# Exploring a minibinder's interface with a DUF1850 protein

The target is a DUF1850 domain-containing protein from Alteribacter, possibly just one domain of it, and the starting design is a 71-residue minibinder.

Target sequence: MMRTTTLLAFLLLFTGGCQSEEKLYLVISDQENDQIYVEEPITQGEQITLSWIHSVEKTPWSEIYDVTEKGQLVLTETEFESFGAGVDFSGGTMTVEDGKVVVKDIDQPVESITWLHSRNAEHTVRIGDTKKAGFEDLPHHHAIELVIEER

Starting design: EPEDYSYRYTVSEEGYVNFIFDYEKDEDFSSEDAYPYISNFKPDEPYTFTVGGKKFRVYPEGKRLKVEEIQ

Modelled complex:
Amino acid sequence: MMRTTTLLAFLLLFTGGCQSEEKLYLVISDQENDQIYVEEPITQGEQITLSWIHSVEKTPWSEIYDVTEKGQLVLTETEFESFGAGVDFSGGTMTVEDGKVVVKDIDQPVESITWLHSRNAEHTVRIGDTKKAGFEDLPHHHAIELVIEER
Amino acid sequence: EPEDYSYRYTVSEEGYVNFIFDYEKDEDFSSEDAYPYISNFKPDEPYTFTVGGKKFRVYPEGKRLKVEEIQ
């Protein structure tokens, strides 16, 4: 009578342990020293908001980016309170509501977002309603890069 | 302390840069360039502009942009 008991012990390891789904990661890093400040999973359909204070008017400015299934960043919406001369968001729909200019449906793919981080301008990054990097969390006057990485 | 500044830029797949420059300050502005400077350009040559009475230069350095005050 053959014994198959040893074979069952190996089957308890479950197949697929080496197989992982490719995942999207939000990566916020320092262009000056290559330090990574944020490295977190993100899923398609989540929204990334970069916001800051307009230095002259002291009014908020924000930009909303979507994450696509392929990990592409797409600028979809921006909101600001001053009518900047020469601003053209072609491909979007502009409205004026309660003293705010809101441009929606921009549909502009980008490869990266880079800013000179300023604690005075209060640069802030959110995913949905969750703050991921506040203006006090990153070094003042470092160039900061945000990308989506497929891993 | 010297007056300060900030910026944000994005790079499209076609290589265009959408650049927003914002002059941070806590002093009285008397410059005609008191509003944010906004441009959309390809970064294959140096670009200069004046805001807040100061002159800046933007130029490519590898895959990144450098922004420096020159006056």

The binder's first strand runs alongside a target strand, with backbone hydrogen bonds from binder Y7, Y9 and V11 to target L116, T114 and E111. Binder R8 forms a salt bridge with target E63, and binder D4 hydrogen-bonds to target H140 and H141. On the binder's second strand, I20 rests against target W61, while D22 and Y23 hydrogen-bond to target S55. Farther along, binder R64 meets target Q31 and D34.

All the complexes here are computer models, so every binding outcome is a prediction rather than a measurement. Each step mutates the template, meaning the best design so far, and is compared with it.

## Step 1: K25->P + P36->T + I38->A

What happens when a binder loop gains a proline while the third strand trades proline and isoleucine for threonine and alanine?

Result: Predicted binding is improved, and this becomes the template. None of the old residues keeps a lasting contact with the target. Now P25 rests against target V56, T36 hydrogen-bonds to target H54, and A38 meets target V87. Any of these could contribute, and this step cannot separate them.

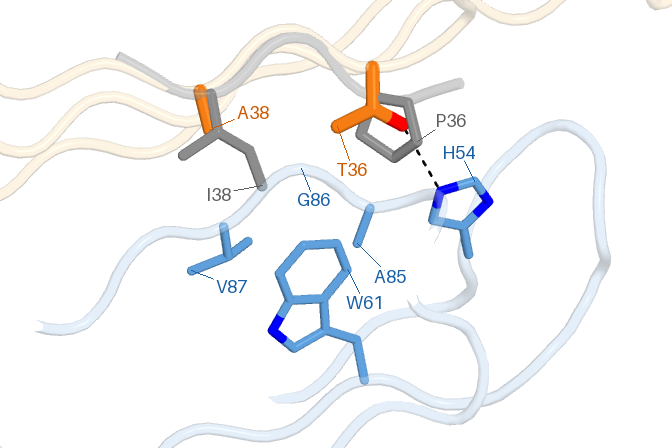
P36->T and I38->A near target H54, A85 and V87, with old side chains in gray, new ones in orange and target residues in blue. In every panel, a dashed line is a polar contact in that particular model; the text counts only contacts that most of the models share.

## Step 2: S12->D

How does a negative charge fare at position 12 of the binder's first strand?

Result: The design ranks far worse and is set aside. Serine only grazes target Q108 through E111, yet with aspartate the model cannot place the binder reliably. Repulsion from target E111 is possible, though there is no dependable structure to check.

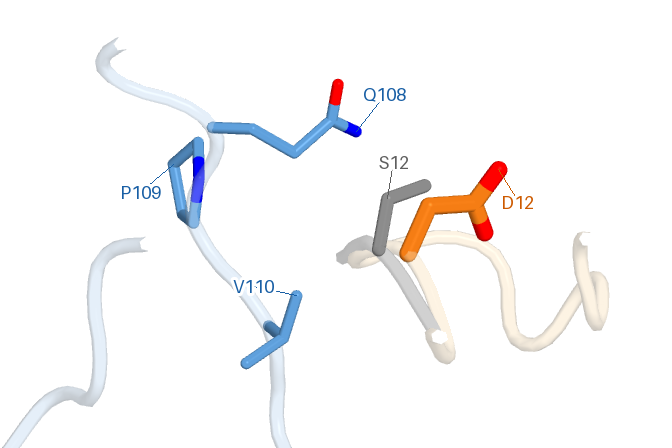
S12->D beside target Q108, P109 and V110.

## Step 3: Y35->H

What does a smaller, more polar ring do in the loop before the binder's third strand?

Result: The mutation is predicted to be neutral, so tyrosine stays. Both rings touch target V56, and histidine also lies against target H54 and hydrogen-bonds to H54 and E57. The new bonds may only repay the cost of taking polar groups out of water.

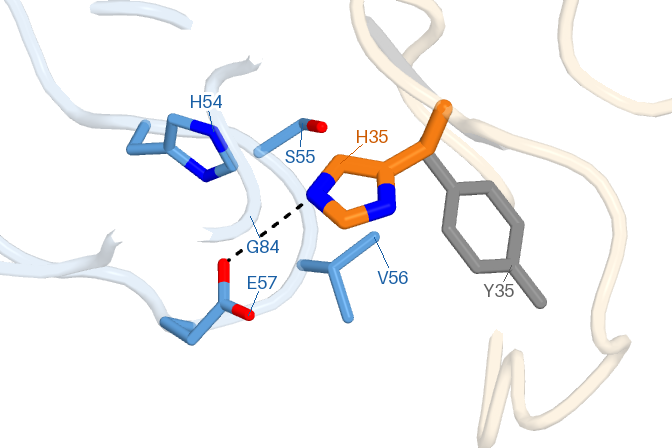
Y35->H near target H54, V56 and E57.

## Step 4: R8->H

What follows when histidine replaces the first strand's arginine?

Result: This variant is predicted to bind worse and is dropped. Arginine lies against target L50 and W115 and pairs with target E63. Histidine keeps those neighbors and adds target W52, but the salt bridge becomes a hydrogen bond, probably a poor trade because histidine is mostly uncharged. Binder D4 also loses its snug fit against target H141.

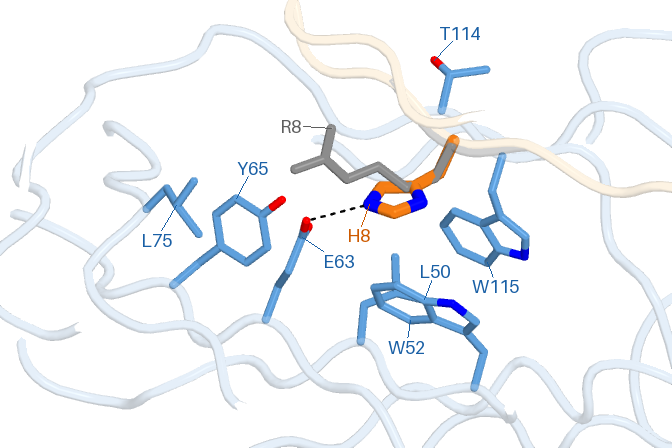
R8->H among target L50, W52, E63 and W115.

## Step 5: D4->P + T36->P + A38->L

How do prolines in the binder's first and third strands combine with a larger side chain at 38?

Result: Predicted binding is greatly reduced, and the template stands. D4 hydrogen-bonds to target S118, N120, H140 and H141, whereas P4 only skims H141. P36 gives up the bond to target H54, and L38 the contact with target V87. The whole binder also shifts, making blame hard to assign.

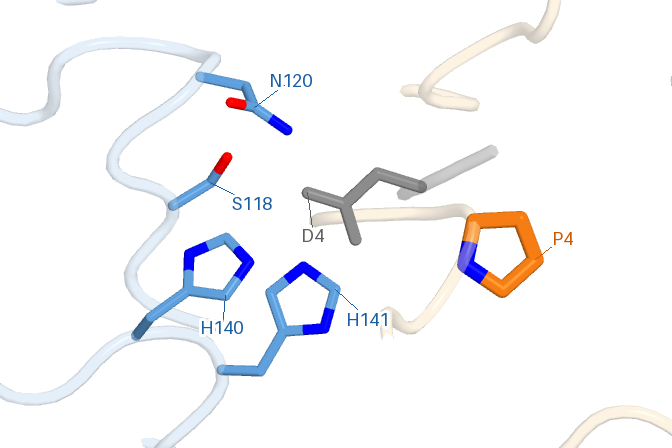
D4->P near target S118, N120, H140 and H141.

## Step 6: A34->D

What is the effect of an aspartate at binder loop position 34?

Result: The design ranks better and becomes the new template. Neither alanine nor aspartate stays in touch with the target, so contacts do not explain the gain. Aspartate might favor a useful loop shape, but that is conjecture.

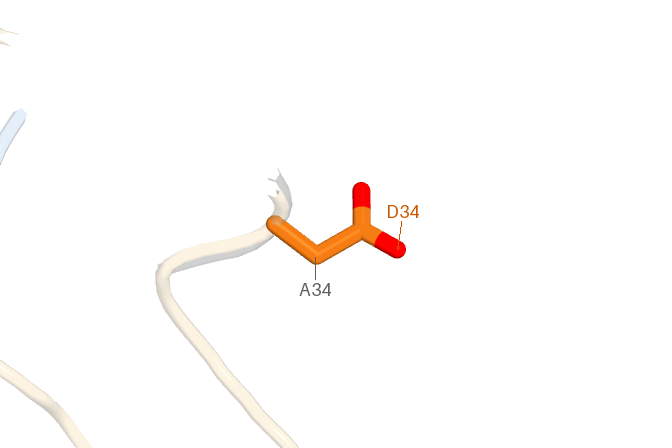
A34->D, with no target residue close enough to be drawn.

## Step 7: T36->P

What if binder position 36 alone returns to its original proline?

Result: The reversal is predicted to be strongly deleterious, and threonine stays. T36 hydrogen-bonds to target H54, while proline merely brushes H54, G84 and A85. A new contact between binder Y7 and target W115 does not compensate. Threonine's hydroxyl and its suitability for a strand may both matter, which suggests it contributed to the gain in step 1.

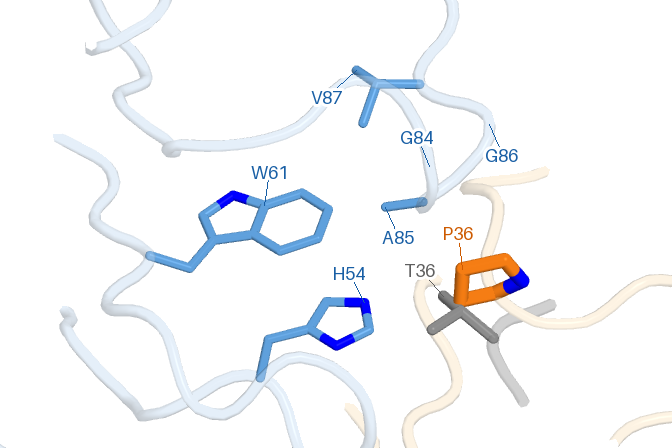
T36->P near target H54, G84 and A85.

## Step 8: D4->P

How does proline at binder position 4 behave by itself?

Result: It is predicted to impair binding and is not kept. The aspartate's hydrogen bonds to target S118, N120 and H141 disappear, as does a salt bridge from binder E24 to target K58. Binder P2 settles against target H140 and H141, and binder E3 bonds to H141 through its backbone, but these seem poor substitutes for a carboxylate in this polar patch.

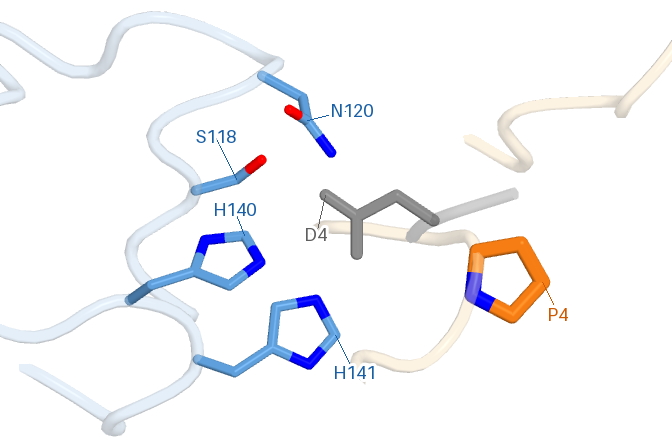
D4->P beside target S118, N120 and H141.

## Step 9: S6->T + F29->V + A38->L

What comes of enlarging two binder strand residues while shrinking a loop residue?

Result: The combination ranks worse and is discarded. Where S6 makes only glancing contact, T6 hydrogen-bonds to target H123 and the backbone of target L116. L38 meets target G86 instead of grazing V87, and binder Y7 reaches target W115. However, V29 loses the phenylalanine's contact with target V56. Uncovering that nonpolar spot may be costly, though no mutation is isolated here.

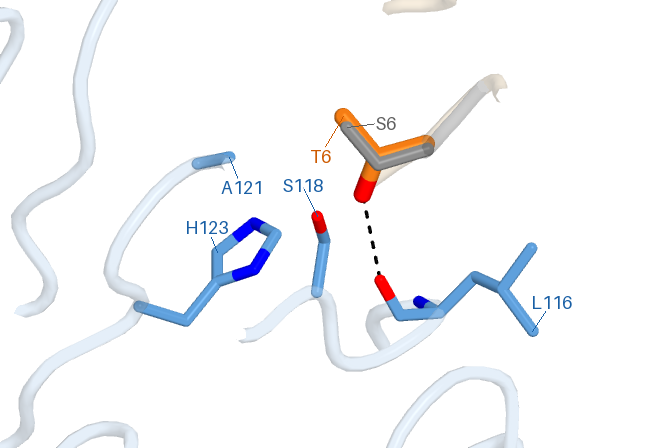
S6->T near target L116, S118, A121 and H123.

## Step 10: R8->H

How does histidine at position 8 fare now that the binder carries D34?

Result: It is predicted to bind far worse, so arginine remains. Both side chains touch target L50, W52, E63 and W115, but histidine again offers E63 a hydrogen bond in place of a salt bridge. With the neighbors the same, charge is the likeliest explanation.

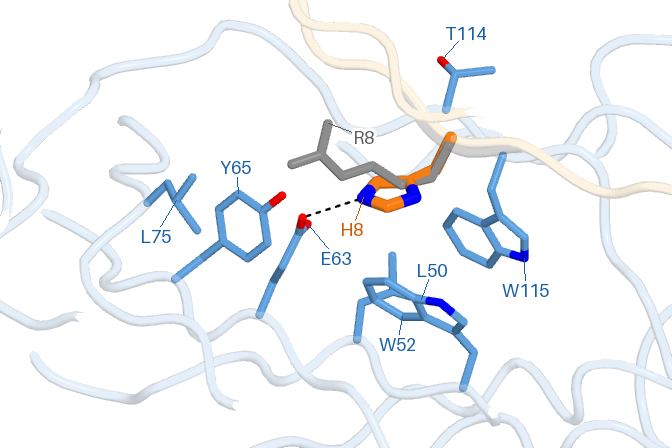
R8->H facing target W52, E63 and W115.

## Step 11: S12->D + T36->P + A38->L

What happens when the binder's first-strand aspartate at 12 joins these third-strand mutations?

Result: Predicted binding is reduced, and the template holds. D12, like serine, only grazes the target, while P36 and L38 lose touch with target H54 and V87. Binder E13 ends up near the like-charged target E111. Binder V11 gains a backbone bond to target S112, and binder Y37 meets target V87. These gains may explain why the drop is smaller than for S12->D or T36->P alone.

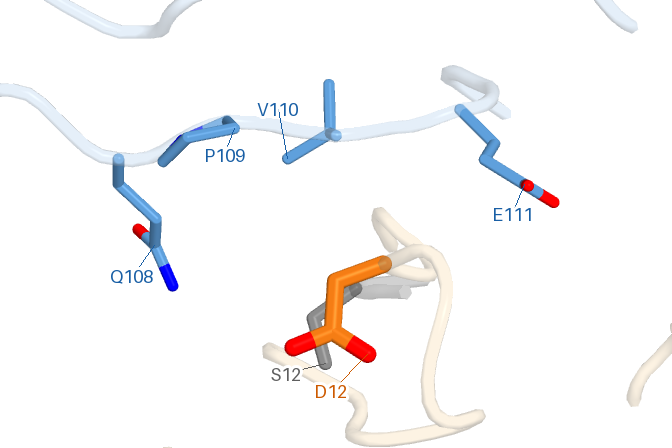
S12->D alongside target P109, V110 and E111.

## Step 12: R64->M

What does an uncharged side chain do at position 64, on the binder's sixth strand?

Result: Predicted binding is essentially unchanged, and R64 is retained. Methionine still rests against target Q31 but loses the hydrogen bond to its backbone and the salt bridge to target D34. This charge pair appears to matter much less than the one at binder R8.

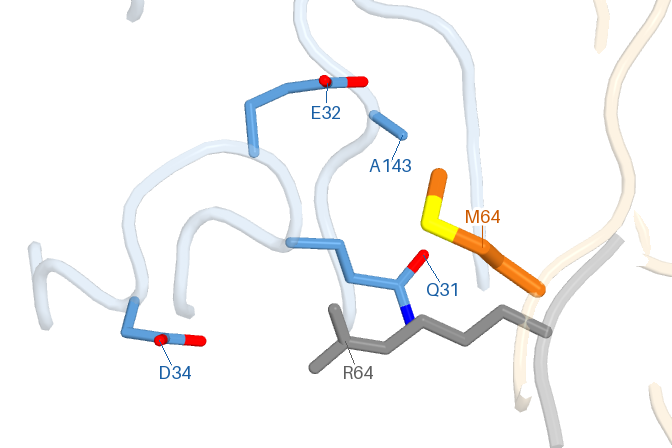
R64->M near target Q31 and D34.

## Step 13: E13->P

How does proline suit the loop after the binder's first strand?

Result: The design ranks about the same and is not adopted. Glutamate hydrogen-bonds to target Q72 and lies against target E111. Proline loses the bond, keeps E111 and adds target P109, while binder T36 meets target W61. Either these changes balance or none counts for much.

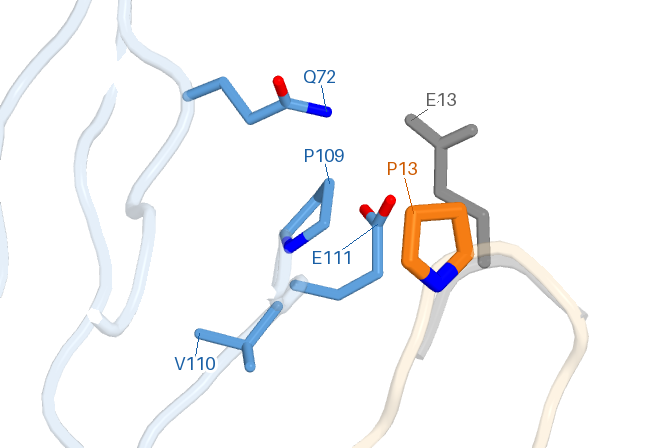
E13->P near target Q72, P109 and E111.

## Step 14: D4->L

What if binder position 4 holds a nonpolar side chain with a more flexible backbone than proline's?

Result: Leucine is predicted to be deleterious, and D4 stays. The hydrogen bonds to target S118, N120 and H141 vanish, and leucine finds no lasting partner, although binder E3 and Y7 gain contacts with target H141 and W115, respectively. Since leucine and proline both lose ground, the missing polar bonds are the likely common cause.

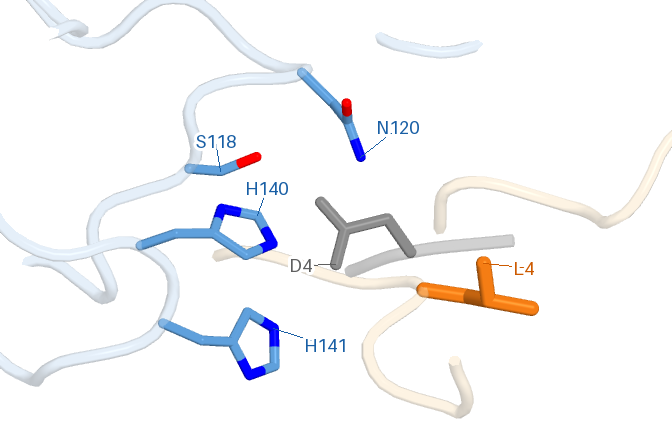
D4->L beside target S118, N120 and H141.

## Step 15: E24->S + Y35->F + K66->E

What follows from removing a charge on the binder's second strand, dropping a loop hydroxyl and reversing a charge on the sixth strand?

Result: Together they are predicted to impair binding and are left behind. S24 loses glutamate's salt bridge to target K58 and its contact with target S55. F35 leaves target V56. E66 puts a negative charge near target E32, which lysine only brushed. Each could hurt, and binder Y7 reaching target W115 does not offset them.

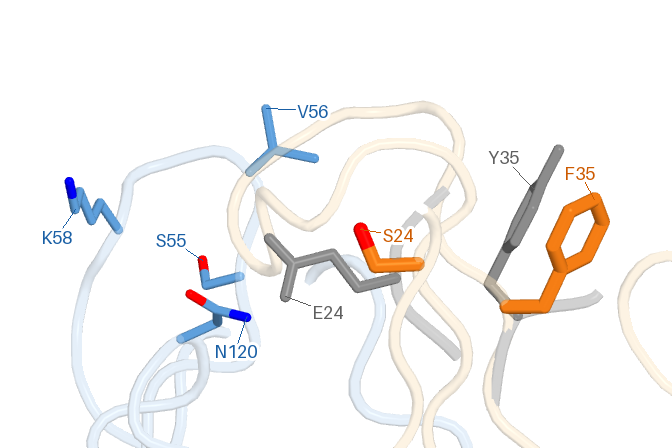
E24->S and Y35->F near target S55, V56 and K58.

## Step 16: E13->A

What happens when binder loop residue 13 is trimmed to a methyl group?

Result: The mutation is predicted to be neutral, leaving the template as it is. Alanine still touches target E111 but cannot hydrogen-bond to target Q72. Taken with the proline variant, this suggests that the bond is dispensable.

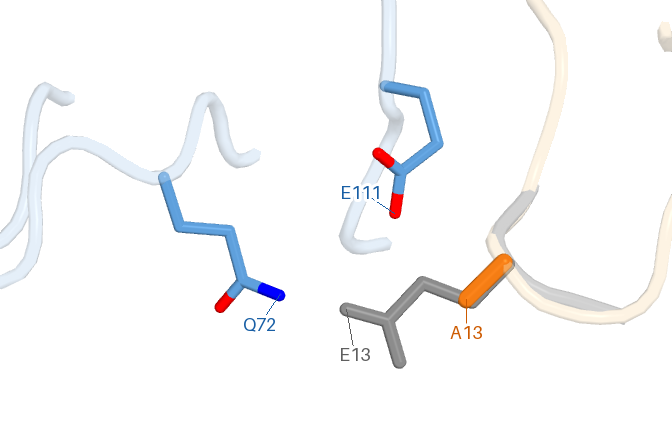
E13->A near target Q72 and E111.

## Step 17: Y7->W + Y35->F + T36->Y

How does the interface respond to different aromatic rings at binder positions 7, 35 and 36?

Result: The variant ranks worse and is not carried forward. W7 keeps tyrosine's backbone pairing and contact with target L116 and spreads onto target T114, W115 and A143. Binder D4 draws closer to target N120. However, F35 leaves target V56, Y36 loses the bond to target H54, and binder R8 slips off target L50. The loss at 36 fits step 7, while tryptophan's own effect remains unknown.

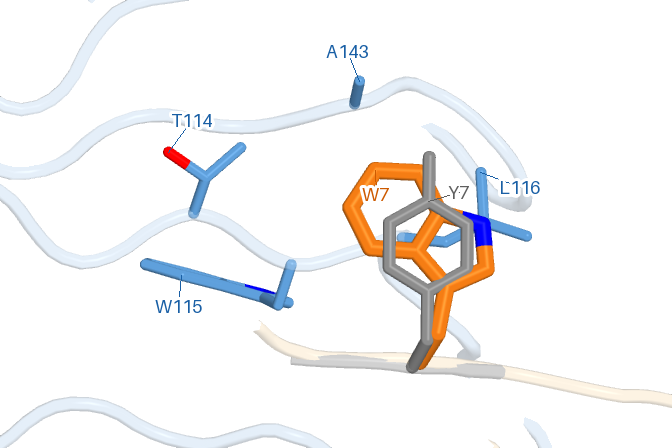
Y7->W against target T114, W115, L116 and A143.

## Step 18: S12->Y

What does a large, uncharged ring do at binder position 12?

Result: Predicted binding is about the same, so serine remains. Tyrosine settles against target Q108 and V110, which serine only skims, and binder V11 gains contact with target E111 and a backbone bond to target S112. Meanwhile, binder R8 loses target L50 and binder E13 loses target Q72. Since bulk is tolerated, aspartate's penalty probably comes from its charge or poor fit to a strand.

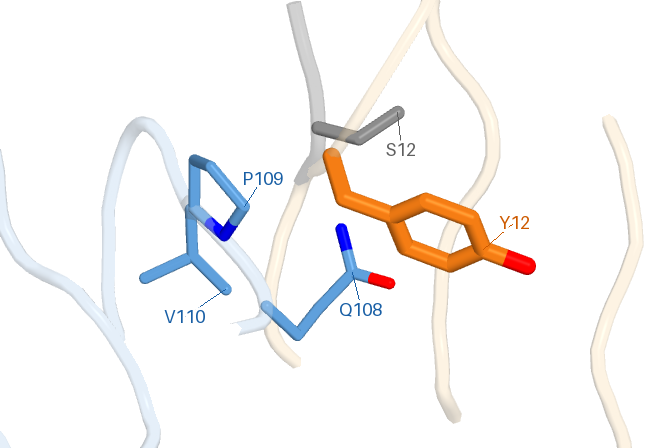
S12->Y beside target Q108, P109 and V110.

## Step 19: R64->K

How does a shorter positive side chain compare at binder position 64?

Result: It ranks about level with arginine, and the template is kept. Lysine preserves the contact and backbone hydrogen bond with target Q31 but loses the salt bridge to target D34. As with methionine, that loss has little apparent cost.

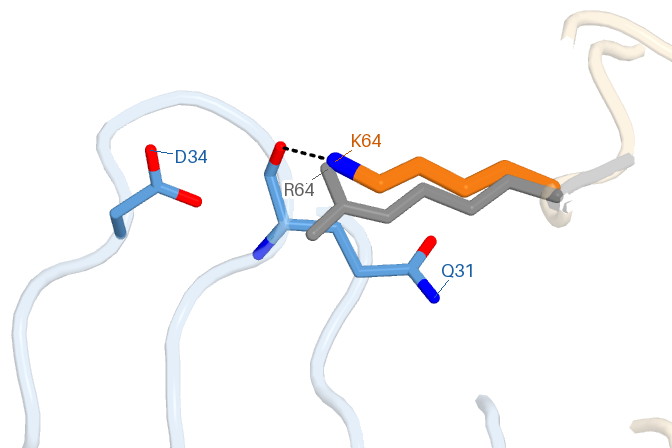
R64->K beside target Q31 and D34.

## The final design

The best design is the template from step 6, carrying K25->P + A34->D + P36->T + I38->A. It ranks far better than the start, and its interface is predicted with confidence.

Final design: EPEDYSYRYTVSEEGYVNFIFDYEPDEDFSSEDDYTYASNFKPDEPYTFTVGGKKFRVYPEGKRLKVEEIQ

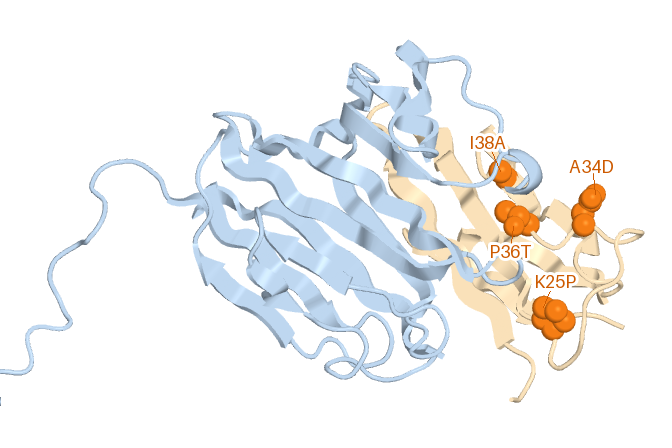
The whole final complex, with the target in pale blue, the binder in pale orange and side chains that differ from the start as orange spheres.

## What this target wants from a binder

The modeled interface is built on backbone pairing between binder Y7, Y9 and V11 and the target strand from E111 to L116. Around it, the predictions most clearly favor three binder side chains: aspartate at 4 to hydrogen-bond with target S118, N120 and H141; arginine at 8 to lie among target L50, W52 and W115 and pair with E63; and threonine at 36 to hydrogen-bond with target H54. They also favor aspartate over alanine at binder 34, for reasons the contacts do not reveal.

The best model covers target V56 with binder P25, F29 and Y35, and pairs binder E24 with target K58. These look worth keeping, as does the small A38, although the evidence comes from combined mutations, and histidine serves equally well at 35. Binder I20 against target W61, and D22 and Y23 at target S55, persist but are untested.

Binder positions 13 and 64 tolerate the substitutions tried, and 12 accepts serine or tyrosine. The predictions disfavor proline or leucine at 4, histidine at 8, aspartate at 12 and proline at 36, and extra contacts elsewhere do not make up for losing the polar bonds at 4, 8 or 36.